Side-chain changes in a minibinder modelled against a DUF4913 protein

The target was a DUF4913 domain-containing protein, possibly a single domain of it.

Target sequence: MDPSLTGEEYEAVQAAVGEVTRRRVDGTGRTLNSLLHAWAGLVAEVEVGYGWCAAEFSHDRWCRTTLGQVWPLLPARVREMRQPMLDALDDRFRAATVAWPEQELRVAPWWTLRIPRRLAPESEEGVSDHGWPWGWDMMPFPRPDEVEIVDQACEPGV

Starting minibinder sequence: SDEDLEEIKELVQELYDLIYRLKKEGYMDEEVAEEILELLEEALELEDIDEIRELIVKVFGILVIYMGPDEEASEEIVEKIKALEKAFRKAQ

Folding the sequences together gives this model.
């Protein structure tokens, strides 16, 4: 239990997370803190260089979508206490990514239509005709100039 | 080649079957799933690999918004998309 929350607040937070995640067979494993930690982890990874494919990136953002669904259900005091952390993480994510080029697309949460500025592909399979590394070929537009391909961190001594 | 087309169609069929199951299990919103299934049905009727690829790109554009918190279902979708990407690269 977060020591700054009352018992009622703690229960309300857990109920909010549970309501949003009830579809999952094992949805009882999520907490507000675990969602925030997952988002922070993704943000940090994107800042360094995102090493997975576009589909995995889409999946990895599910924690932020879940946070977006939970946030309005939180007790007001809990939301106010946590808002500065979420805002800071969101600002870092925006800085480390670029928006999809403007196209006619579904209305979507702002974080779902982002591309890491730094892609660190695991393999040296080259780039597609549209400039994407392997794992990103399904993107519906050429790689924007702002998106660079970087080397993954390697083991020391190489 | 005809072998590349057959491989791609097999993978498209597998993705179709996956999305259909996810719809029936309630993982994916029914309207979203039906839109994806329609595109995949169209892809299965084509014989031009580039045209099929264009439809799969549209499917991915929908999936990027609606992949949800179910880790197992998302991993299955990721595997199918990666396999399709590899098949499309091989066919070039």
């Amino acid at each position: 239990m977060d020591p700054s929350l009352t018992g009622e607040e703690y229960e309300a937070v857990q109920a909010a997370v549970g309501e949003v995640t009830r579809r999952r067979v094992d949805g009882t494993g999520r907490t507000l803190n675990s969602l925030l930690h997952a988002w922070a982890g993704l943000v940090a990874e994107v800042e360094v260089g995102y090493g997975w494919c576009a589909a995995e990136f889409s999946h990895d953002r599910w924690c932020r979508t879940t946070l977006g669904q939970v946030w309005p259900l939180l007790p007001a005091r809990v939301r106010e206490m946590r808002q500065p952390m979420l805002d800071a993480l969101d600002d870092r994510f925006r800085a480390a990514t670029v928006a999809w080029p403007e196209q006619e697309l579904r209305v979507a949460p702002w974080w779902t239509l982002r591309i890491p500025r730094r892609l660190a592909p695991e393999s040296e399979e080259g780039v597609s005709d549209h400039g994407w590394p392997w794992g990103w070929d399904m993107m519906p537009f050429p790689r924007p100039d702002e998106v660079e391909i970087v080397d993954q961190a390697c083991e020391p001594g190489v | 080649s005809d072998e590349d087309l057959e491989e791609i169609k097999e993978l498209v069929q597998e993705l179709y079957d996956l999305i259909y199951r996810l719809k029936k299990e309630g993982y994916m919103d029914e309207e979203v799933a039906e839109e994806i299934l329609e595109l995949l049905e169209e892809a299965l009727e084509l014989e031009d690999i580039d045209e099929i690829r264009e439809l799969i790109v549209k499917v991915f554009g929908i999936l990027v918004i609606y992949m949800g918190p179910d880790e197992e279902a998302s991993e299955e979708i990721v595997e199918k998309i990666k396999a399709l990407e590899k098949a499309f690269r091989k066919a070039q």

All structures and effects on binding described here were estimated by computation, and none was measured.

The first mutant changed Y to N at position 27, in a binder loop where the tyrosine rested against target R23. In essence, the change left predicted binding as it was. The asparagine only grazed target R22, which suggested that the ring's contact with R23 contributed little. The starting design remained the running best.

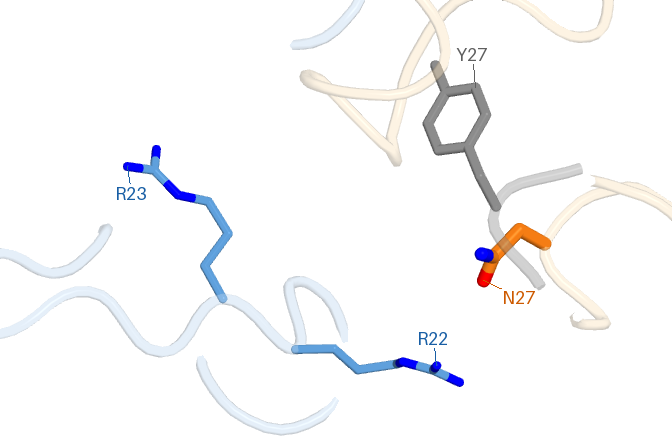
Y to N at position 27 near target R22 and R23, with the old side chain in gray, the new one in orange and target residues in blue. In every panel, a dashed line is a polar contact in that particular model; the text follows the consensus of the predictions, so the two can differ.

The second mutant changed E to S at position 71, in the binder's fourth helix, where the glutamate formed a salt bridge with target R30 and lay against H59. Predicted affinity came out level, and the change was not kept. The serine hydrogen-bonded to target D26 instead. Salt bridges from binder E35 and R89 also disappeared, while the backbone of binder G61 gained a hydrogen bond to target R106. One set of polar contacts may have substituted for another.

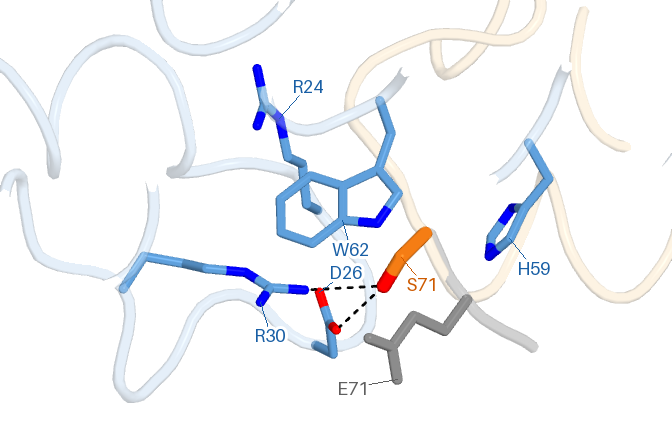
E to S at position 71, with target R24, D26, R30, H59 and W62.

Further along that helix, E was changed to K at position 85. The glutamate had hydrogen-bonded to the backbone of target G135, W136 and D137 and packed against this loop, including M138, despite lying near the like charge of D137. The mutant's modelled affinity probably fell below that of the running best, and it was set aside. The lysine formed a salt bridge with D137 and touched W134 and M138, but the backbone bonds were gone, as were the contacts of binder R53 with the loop. A carboxylate can accept hydrogen bonds from backbone amides and lysine cannot, which may have outweighed the better charge pairing.

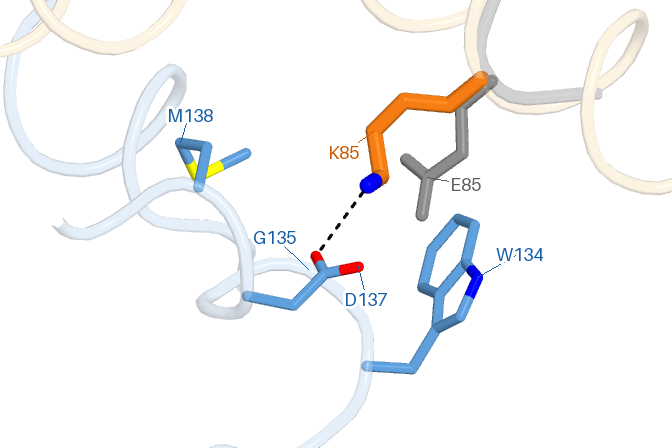
E to K at position 85, with the old binder laid onto the new pose, beside target W134, G135, D137 and M138.

The fourth mutant changed G to S at position 61, in the third helix, where the glycine scarcely reached target W100. This made essentially no difference to expected binding, and the glycine was retained. The serine packed against W100, but so small a polar group probably buried too little of the ring to matter.

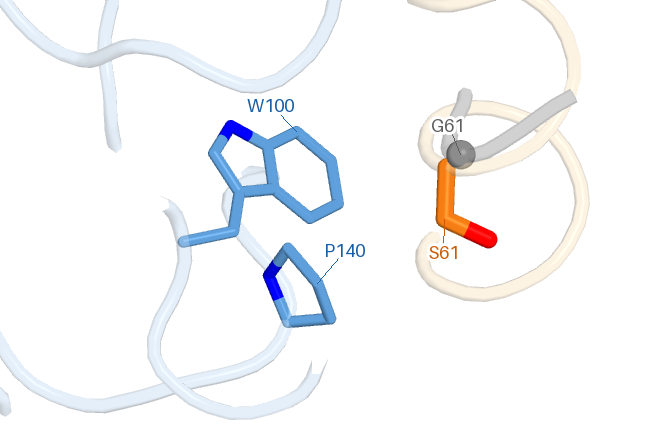
G to S at position 61, with target W100 and P140.

At the binder's C-terminus, Q was changed to M at position 92, replacing a residue that only brushed target D129. The computed affinity was flat, so the running best stood. The methionine found no lasting contact with the target, and this position probably lay outside the useful interface.

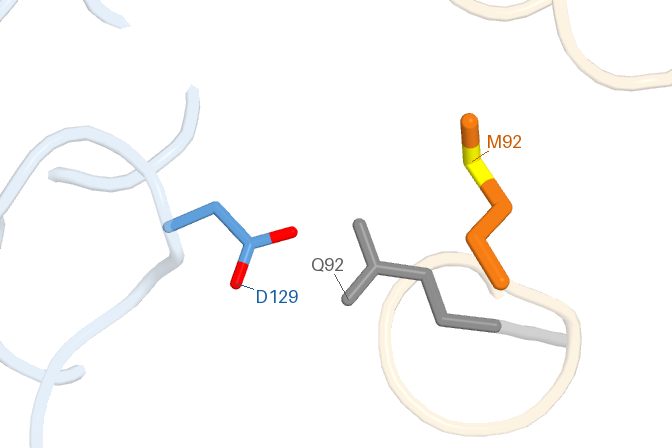
Q to M at position 92, with target D129.

The sixth mutant changed F to A at position 88, in the fourth helix, where the ring lay against target M138. Its predicted affinity probably stayed level with the running best, which it did not replace. The alanine made no steady contact, and binder R53 also left M138, while binder P69 gained contacts with target T66 and Q69. The ring may have been dispensable because binder V57 and F60 still covered the methionine.

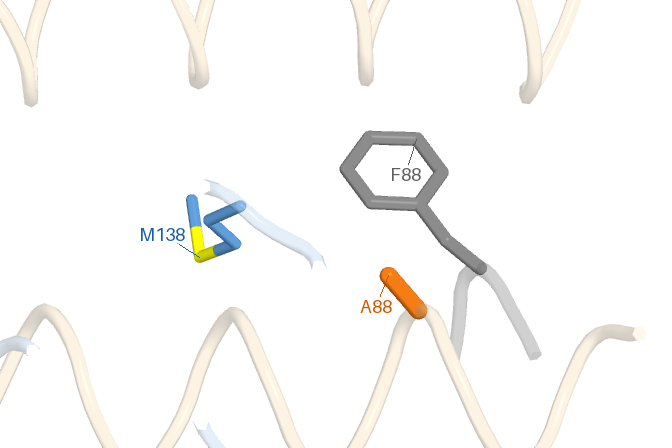
F to A at position 88, with target M138.

The seventh mutant changed G to F at position 61, the glycine at the edge of target W100. The net effect was to leave modelled binding where it had been, and the change was dropped. The phenylalanine packed against W100, while binder R53 lost its contact with target M138. Since serine and phenylalanine both reached W100 without benefit, this position seemed to have spare room but little influence.

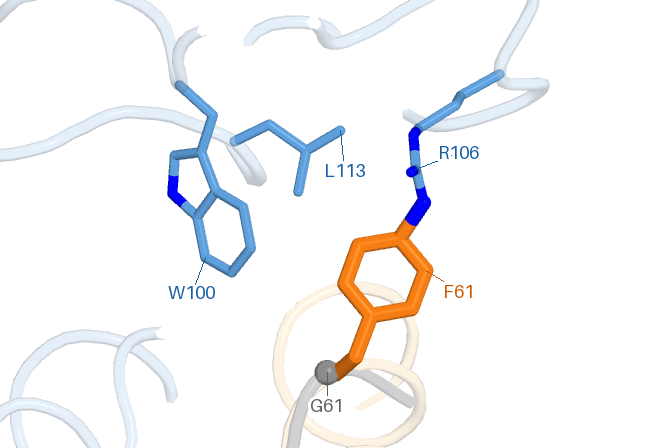
G to F at position 61, with target W100, R106 and L113.

Next, Y was changed to L at position 66, at the end of the third helix, where the tyrosine barely reached target R106. The affinity prediction registered no real shift, and the tyrosine stayed. The leucine made no persistent contact, and binder R89 lost its salt bridge with target D137. The original side chain had probably been too loosely engaged to be missed.

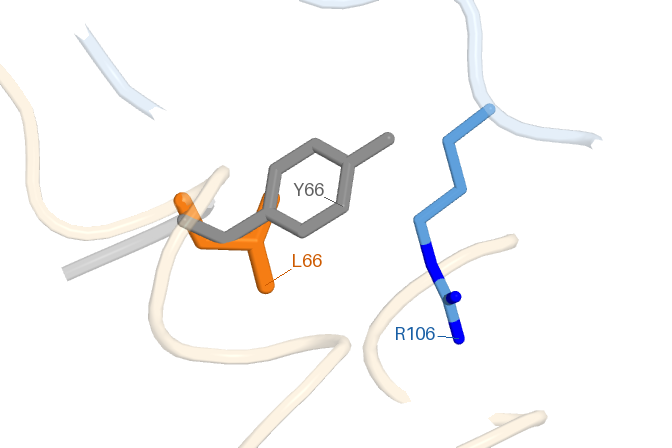
Y to L at position 66, with target R106.

The ninth mutant changed V to W at position 78, in the fourth helix, where the valine packed against target A55 and E56. Its affinity was predicted to remain about that of the running best, and it was not adopted. The tryptophan kept contact with A55. Binder Y66 gained contacts with target V107 and A108, whereas binder K82 left target C53. The site evidently had room for a large, mostly nonpolar side chain.

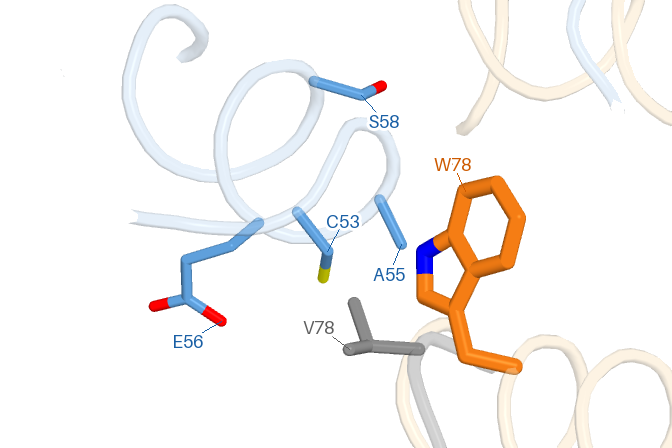
V to W at position 78, with target C53, A55, E56 and S58.

The tenth mutant changed V to Q at position 78, again replacing the valine that lay on target A55 and E56. The change weakened predicted binding and was discarded. The glutamine touched both residues and reached target C53, although binder E35 lost its salt bridge with target R106. As tryptophan had been tolerated, size was an unlikely cause. Placing a polar amide against the methyl group of A55 may have cost more in lost hydration than the packing returned.

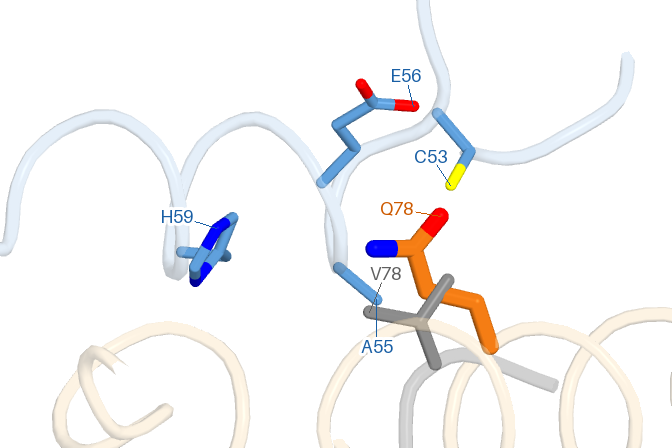
V to Q at position 78, with target C53, A55, E56 and H59.

The eleventh mutant changed Y to F at position 27, removing the hydroxyl from the ring that rested on target R23. Expected affinity was again flat, and the running best was unchanged. The phenylalanine only skimmed R23. Together with the asparagine mutant, this suggested that neither the ring nor its hydroxyl mattered much.

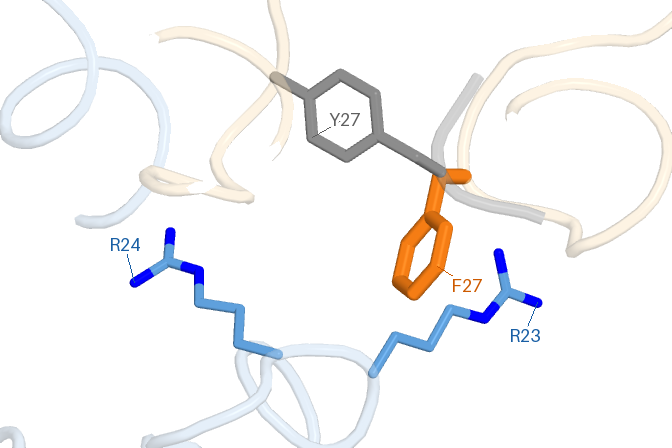
Y to F at position 27, with target R23 and R24.

The twelfth mutant changed V to R at position 78, the site facing target A55 and E56. Its computed affinity probably sank below that of the running best, so the valine was kept. The arginine packed against target C53, A55 and E56 and formed a salt bridge with E56, while binder R53 lost its hydrogen bond to the backbone of target D137. As with glutamine, the likely difficulty was a strongly polar group at a site suited to nonpolar packing, which the salt bridge did not offset.

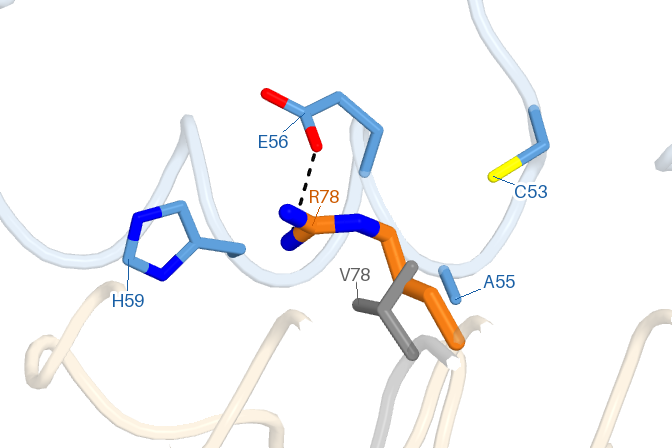
V to R at position 78, with target C53, A55, E56 and H59.

In the third helix, I was then changed to E at position 56, where the isoleucine made only glancing contact with target M138. This left predicted binding essentially unaltered, and the change was not carried forward. The glutamate was just as marginal to M138, and its charge could presumably stay in solvent. Elsewhere, binder P69 gained contacts and binder E35 lost its salt bridge, without apparent net effect.

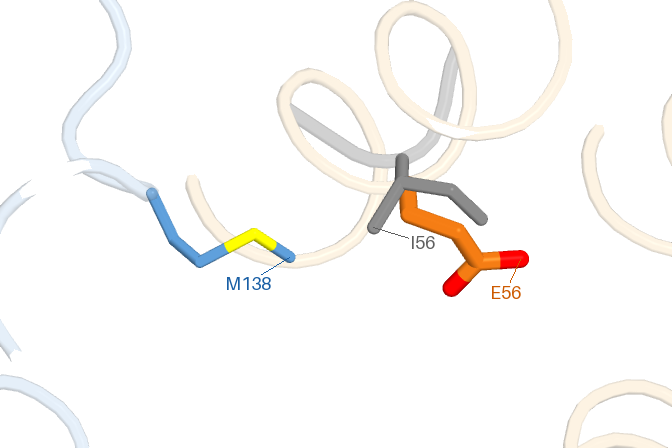
I to E at position 56, with target M138.

The fourteenth mutant changed P to Q at position 69, in the loop between the third and fourth helices. The proline had packed against target R24 and W62 and made a backbone hydrogen bond to R24. Predicted affinity went up, and this mutant became the running best. The glutamine only grazed target T65 and the target's own Q69, so its contacts did not explain the gain. Neighbouring binder D70, however, formed a salt bridge with target R23, and removing the rigid proline may have let the loop settle more favorably.

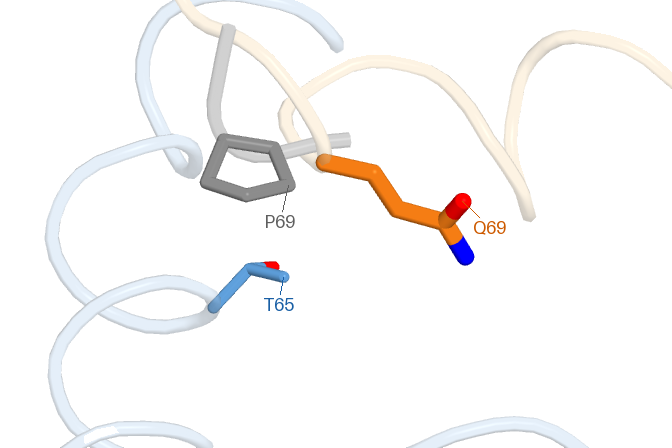
P to Q at position 69, with the old binder laid onto the new pose, beside target T65.

On this background, V was changed to L at position 64, in the third helix, where the valine packed against target W100. The mutant's modelled affinity probably rose above that of the running best, and the change was kept. The leucine retained W100, reached target A54 and A55, and made backbone hydrogen bonds with target S58 and R61. Binder F60 gave up those alanines, while binder I65 gained contacts with target W100 and L113. The longer side chain probably filled the space between tryptophan and alanines better, and leucine also suits a helix better than valine does.

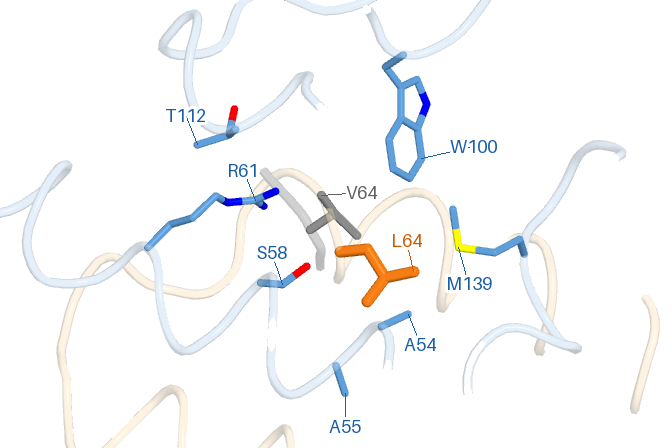
V to L at position 64, with target A54, A55, S58, R61, W100, T112 and M139.

The best design overall thus carried two changes, P to Q at position 69 and V to L at position 64. Its predicted binding was far better than that of the starting design, and its interface was modelled with confidence.

Final minibinder sequence: SDEDLEEIKELVQELYDLIYRLKKEGYMDEEVAEEILELLEEALELEDIDEIRELIVKVFGILLIYMGQDEEASEEIVEKIKALEKAFRKAQ

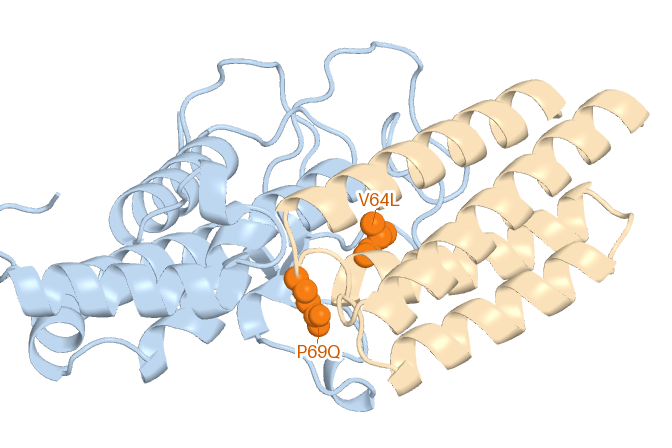
The final complex, with the target in pale blue, the binder in pale orange and the side chains that differ from the start as orange spheres.

Taken together, the predictions favored a nonpolar core supplied by the binder's third and fourth helices. Leucine at position 64 spanned target A54, A55 and W100, with I65 beside it on W100 and L113. Binder V57 and F60 covered target M138, and V78 and I81 covered A55. Around this core, binder E35, E71, E72, K82 and R89 paired with oppositely charged target residues, although the salt bridges of E35, E71 and R89 had each been lost in some mutant without a predicted penalty. Positions 27, 56, 61, 66, 88 and 92 tolerated the changes tried.

The predictions also favored glutamine over proline at position 69, a nonpolar side chain at position 78, and glutamate over lysine at position 85, although that glutamate's backbone hydrogen bonds were not seen in the final model. The choices to avoid were glutamine or arginine at position 78 and lysine at position 85, even where the new residue offered a salt bridge to the target.